# A nanobody against the resolvase RusA

The target was RusA from Allisonella, a prophage-encoded endonuclease of the kind that resolves Holliday junctions.

Target sequence: MKLIYEGKLPSLNELVDKGRTNRYVGARFKKRLTNKLAWIFKAQAKGKRYQEHVNIAIHCYEGSYRRDDDNVLSGACKVILDSLQVAGIIKNDSPRYVHLKPERFQSEDKSYYTVVEIEEADE

Starting nanobody: QVQLVESGGGLVQPGGSLRLSCAASGFTISDYLLTWVRQAPGKGPEWIADILDSFSFNRDDSTKGRFTISRDNAKNTLYLQMTSLKPEDTALYYCTAVDPSTPPGPGSPRYRGPGTQVTVSS

The site comprised a helical face of the target, running from R32 through K36, W39 and I40 to Q44, and a neighbouring strand bearing I4, Y5 and E6. All structures and effects described here were predicted by computation, not measured. At each step, a script made substitutions in the baseline, the best design up to that point.

## CDR2, the strand and the helical face

The first step combined D53E and F55Q in the binder's CDR2. D53 had formed a salt bridge with target K36, while F55 had rested against target Y5, E6 and I40. Owing to the pair, the complex was predicted to strengthen greatly, and both substitutions entered the baseline. E53 kept the bridge and also lay along target K36, as did binder P100, although binder P104 left target K42. Q55 gave up I40 but hydrogen-bonded to the target backbone at I4 and E6. An amide plausibly suited the strand's polar edge better than a phenyl ring, though the longer acid may also have contributed.

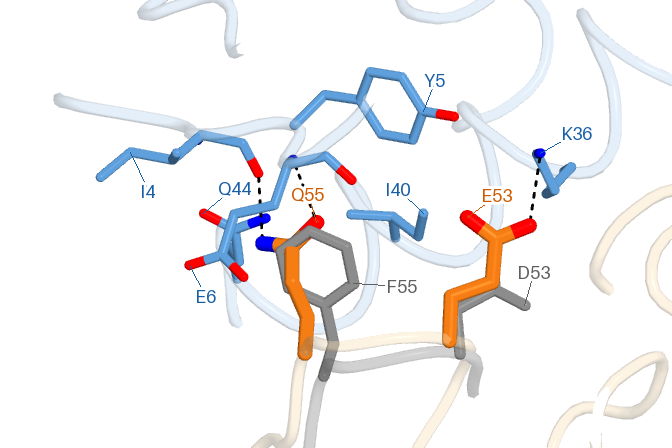
D53E and F55Q near target I4, E6 and K36, with old side chains gray, new ones orange and target residues blue. These views use one predicted model apiece and draw its polar contacts as dashes; the text goes by what most predictions agree on, which may be fewer bonds.

L33N and F57A came next. L33, in CDR1, had touched target W39, and F57 had covered target I40, A43 and Q44. Benchmarked against the baseline, the variant ranked far lower for predicted binding and was dropped. It could not be placed reliably, perhaps because an amide and a methyl group offered the helix too little nonpolar surface.

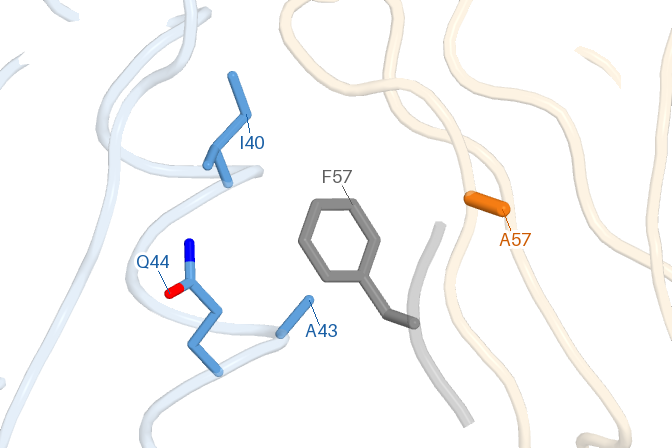
F57A overlaid on the baseline pose, beside target I40, A43 and Q44.

## The loops around target W39 and E6

S101R and S108F changed CDR3. S101 had contacted target R32 and made a backbone hydrogen bond with target N35, while S108 had adjoined target W39. With these substitutions, engagement was expected to be severely impaired, and the baseline stood. The binder adopted another pose, in which R101 lacked a steady partner and F108 grazed target Y113. The original arrangement may have had no room for such bulk.

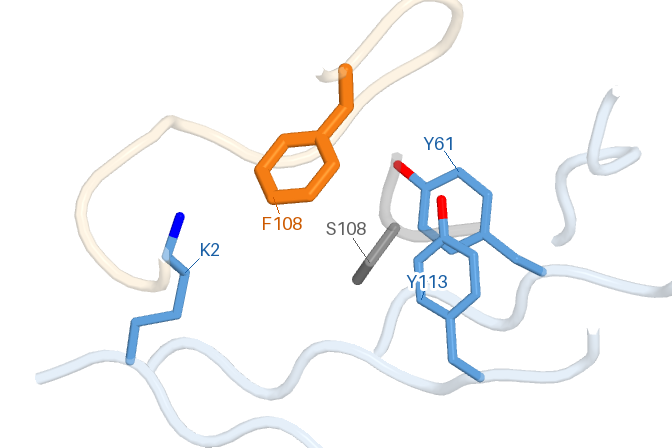
S108F near target K2, Y61 and Y113, with the old binder overlaid on the new pose.

S54N and P104W replaced a serine that hydrogen-bonded to target E6 and a proline seated against target A38 and W39. Their combined effect was a much weaker modelled complex, so neither was kept. No dependable pose emerged. Tryptophan may have crowded the helix or loosened a turn that proline had held.

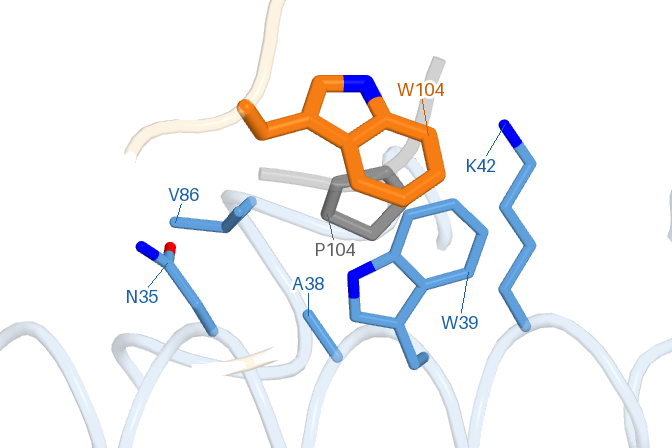
P104W overlaid on the baseline pose, near target A38, W39 and K42.

Q55F was then paired with T102A. Q55 had bonded to the target strand, and T102 had made a backbone hydrogen bond with target W39. Against the baseline, this variant ranked far lower for computed binding and was set aside. Its placement was uncertain. Loss of the glutamine amide was a plausible cause, although alanine could also have altered the shape of CDR3.

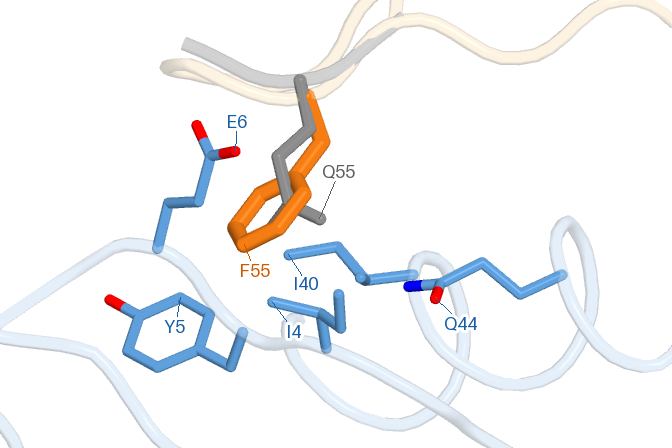
Q55F overlaid on the baseline pose, beside target I4, Y5 and E6.

S101T and S108T revisited the serine beside target R32 and N35 and the one beside target W39. Once the binder took on both, its predicted engagement was enhanced, and the variant became the baseline. The threonines kept the same partners, so the contacts did not explain the gain. Their added methyl groups may have tightened the fit or restrained the loop.

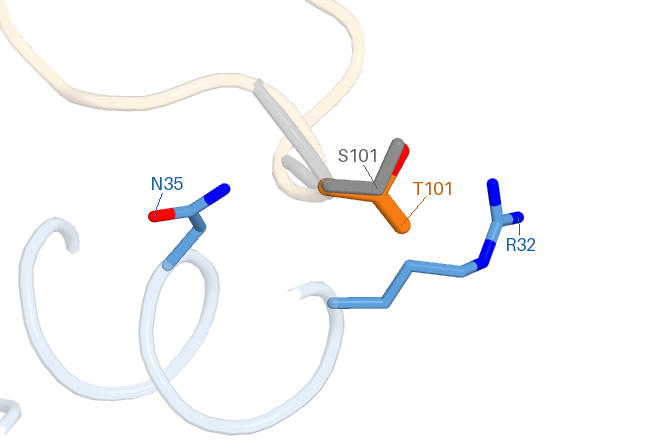
S101T beside target R32 and N35.

L52Y and S54N altered the binder residues facing target I40 and E6, respectively. Owing to these changes, the modelled complex weakened sharply, and both were discarded. Y52 reached target K36 as well as I40, but N54 only brushed E6. Binder E53 no longer lay along K36, binder F57 left target A43, and binder N58 lost its backbone hydrogen bond with target K46, suggesting that CDR2 had shifted.

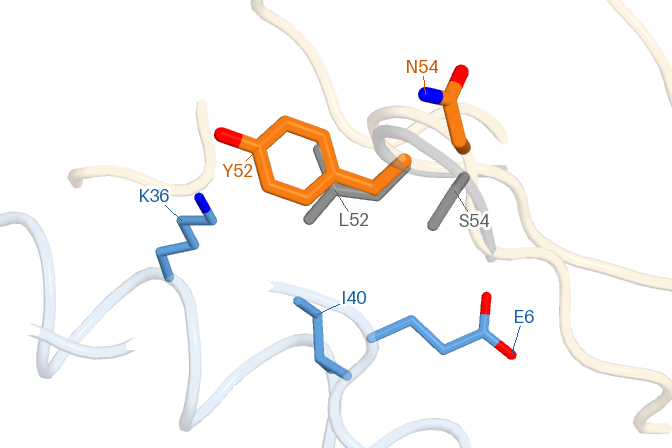
L52Y and S54N near target E6, K36 and I40.

## The rim and the centre of the interface

S56V and P109L replaced binder residues that had no consistent contact with the target. Compared with the baseline, the variant ranked higher for predicted binding and was carried forward. Neither new side chain found a steady partner, but binder P104 now reached target K42 and V86. The benefit was probably indirect, arising from loop shape.

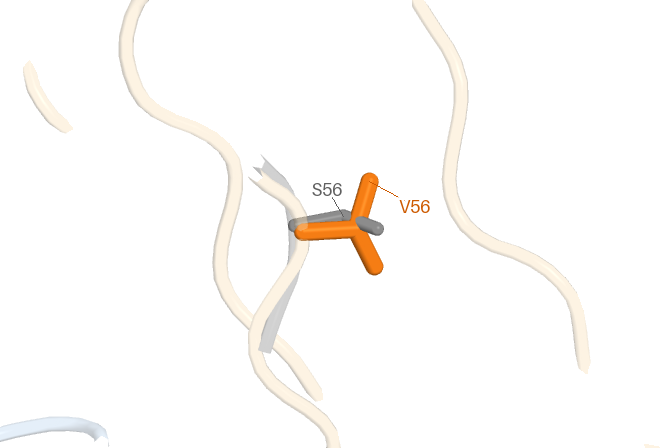
S56V, with no target residue near enough to be drawn.

N58M and P104N followed. N58 had made the backbone bond with target K46, and P104 had nestled among target A38, W39, K42 and V86. With both in place, engagement was expected to suffer greatly, and the baseline was retained. The pose was unresolved. A flexible, polar asparagine may have been a poor replacement for the compact proline ring.

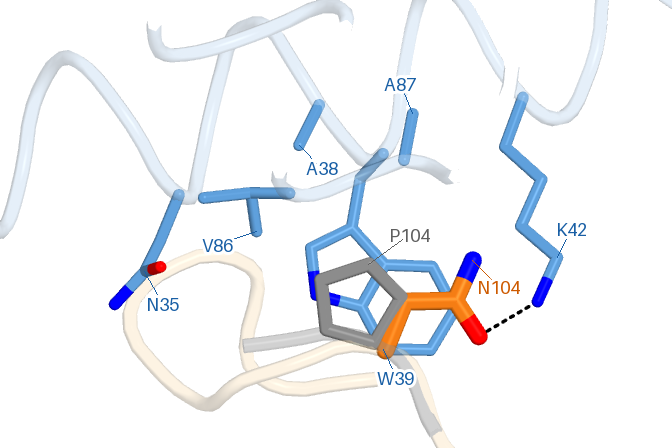
P104N among target A38, W39, K42 and V86.

S54G and F57G removed the side chain bonded to target E6 and the ring spanning target I40, A43 and Q44. As a result, the complex was predicted to weaken greatly, and the pair was rejected. No trustworthy placement was found. The glycines probably cost both contact surface and loop rigidity.

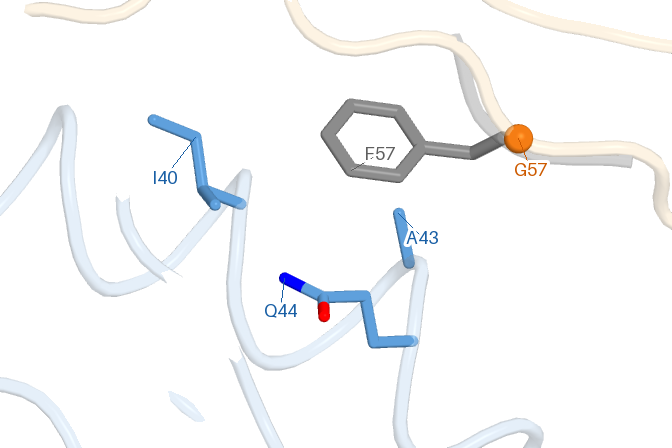
F57G overlaid on the baseline pose, beside target I40, A43 and Q44.

S54Y and T108N exchanged the binder's small hydroxyl-bearing residues at target E6 and W39. Set against the baseline, the variant ranked lower for computed binding and was not adopted. N108 still met W39, whereas Y54 merely skimmed E6. The tyrosine hydroxyl presumably sat too far out to reproduce the serine's bond.

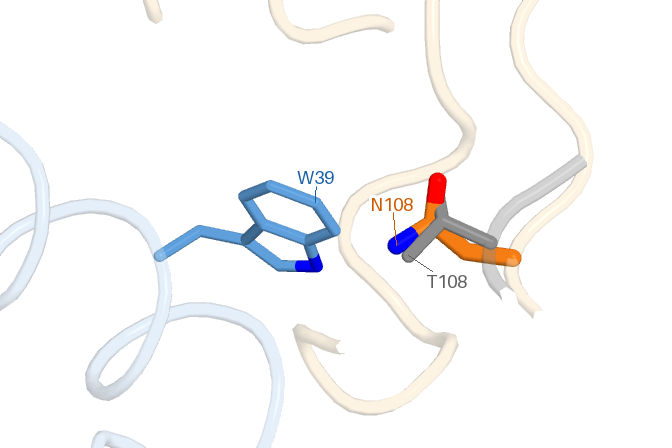
T108N beside target W39.

L52R and R110K replaced a leucine lying on target I40 and an arginine at the fringe of target W39. When the binder took on this pair, its predicted engagement was severely impaired, leaving the baseline unchanged. The variant had no well-defined pose. R52 may have been ill suited to nonpolar I40 and repelled by nearby target K36.

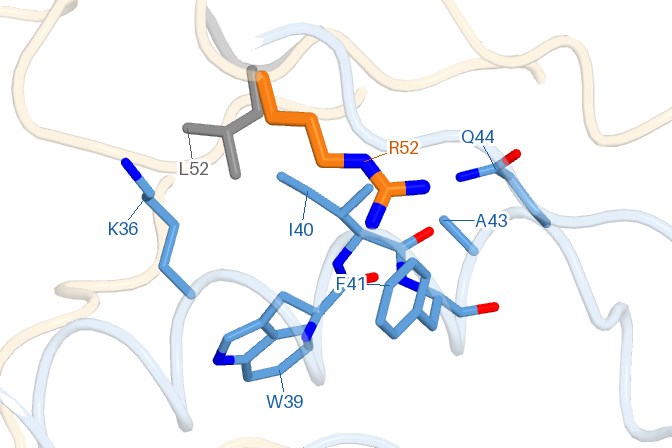
L52R overlaid on the baseline pose, near target K36, W39 and I40.

## The strand edge and the basic residues of the helix

Q55F returned, this time with T108V, changing the amide bonded to the target strand and the threonine against target W39. Owing to the two, the computed complex weakened greatly, and neither was retained. V108 kept its contact. F55 lay against target Y5, E6 and I40 without the backbone hydrogen bonds, and binder N58 lost its bond with target K46. As in the earlier exchanges at position 55, the strand appeared to favor hydrogen bonding over nonpolar cover.

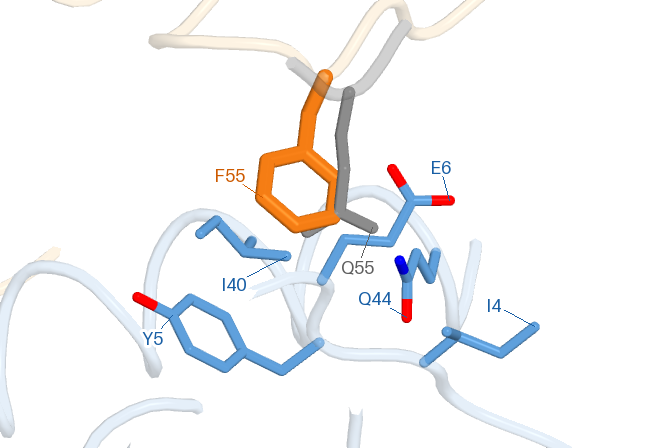
Q55F near target I4, Y5, E6 and I40.

S54D and T101S altered the serine bonded to target E6 and the threonine beside target R32 and N35. Benchmarked against the baseline, the variant ranked far lower for predicted binding and was dropped. S101 kept those contacts and added a hydrogen bond to R32, but D54 scarcely met E6. Repulsion between the carboxylates may have compounded the loss of the serine's bond.

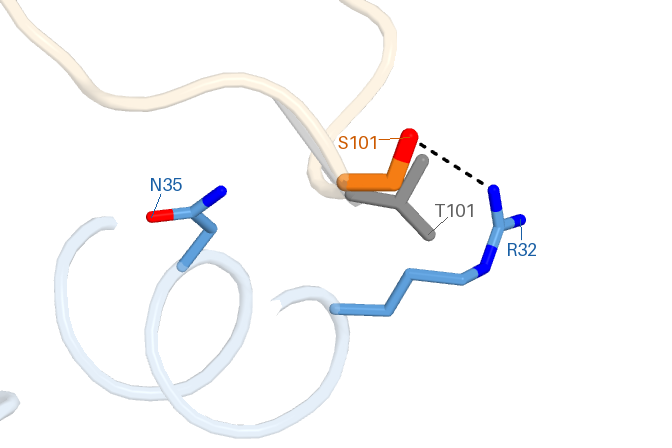
T101S beside target R32 and N35.

T101E changed the same threonine, while G105R replaced a glycine with no steady target partner. With these, engagement was expected to be greatly impaired, and the baseline held. Yet E101 gained a salt bridge with target R32, binder P104 a backbone hydrogen bond with target K42, and binder R110 closer contact with target W39. R105 remained unpartnered. The contacts did not account for the result, though the loop may have needed glycine's backbone freedom.

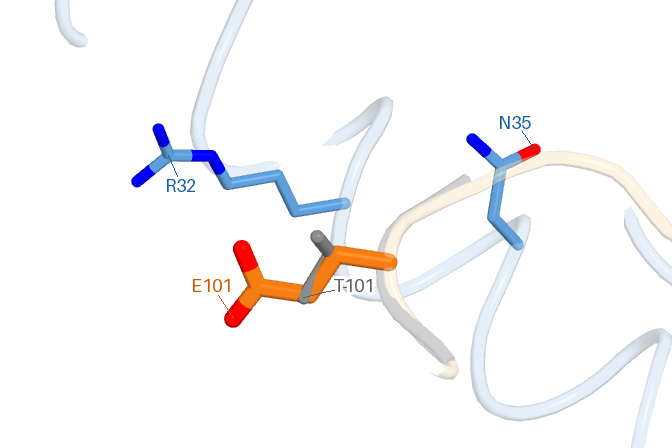
T101E beside target R32 and N35.

L52M and R59Y replaced the leucine on target I40 and an arginine that just reached target A43. Together they left the modelled complex much weaker and were discarded. M52 touched target K36 and I40, Y59 settled on A43, and binder Q55 and F57 gained target I40 and K46, respectively. However, binder S54 lost its bond to E6, Q55 left target Y5, and binder E53 ceased to lie along K36. The added packing seemingly displaced CDR2.

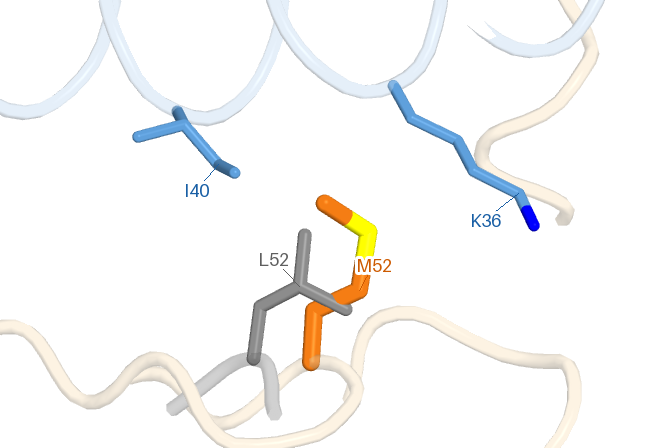
L52M near target K36 and I40.

S54R and Q55T changed the binder side chains that hydrogen-bonded to target E6 and the strand backbone. Relative to the baseline, the variant ranked far lower for predicted binding and was not kept. R54 only grazed target E6 and G7, T55 hardly reached E6, and binder N58 lost its bond with target K46. Arginine was probably too long despite its complementary charge, and threonine too short.

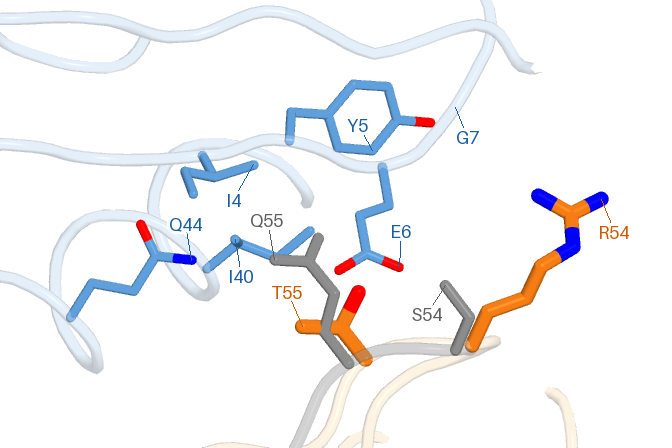
S54R and Q55T near target I4, Y5, E6 and G7.

## The interface as a whole

The best design carried D53E, F55Q, S56V, S101T, S108T and P109L. It ranked far above the starting nanobody for predicted binding, and its interface was modelled with confidence.

Final nanobody: QVQLVESGGGLVQPGGSLRLSCAASGFTISDYLLTWVRQAPGKGPEWIADILESQVFNRDDSTKGRFTISRDNAKNTLYLQMTSLKPEDTALYYCTAVDPTTPPGPGTLRYRGPGTQVTVSS

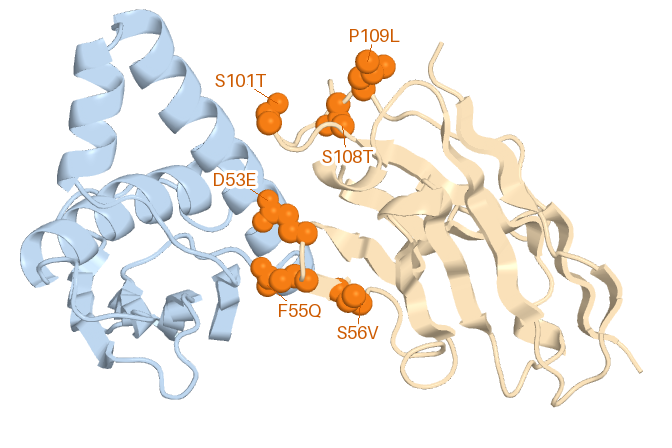
The final complex, with the target pale blue, the binder pale orange and side chains differing from the start as orange spheres.

Because substitutions came in pairs, preferences at single positions remained inferences. In CDR2, the predictions favored polar side chains of suitable reach: E53 for target K36, a small S54 for target E6, and the Q55 amide for the strand backbone. Beside these they favored nonpolar L52 and F57 over target I40, with binder N58 keeping its backbone bond to target K46.

Along the helix, the preferred binder surrounded target W39 with L33, V98, T102, P104 and T108, and set a compact T101 against target R32 and N35. Designs fared worse when they replaced S54, L52 or P104, stripped away the F57 ring, or brought long or bulky side chains into CDR3. Above all, the predictions favored conservative changes that preserved the strand hydrogen bonds and the close fit around W39, since an extra contact or salt bridge alone did not ensure a gain.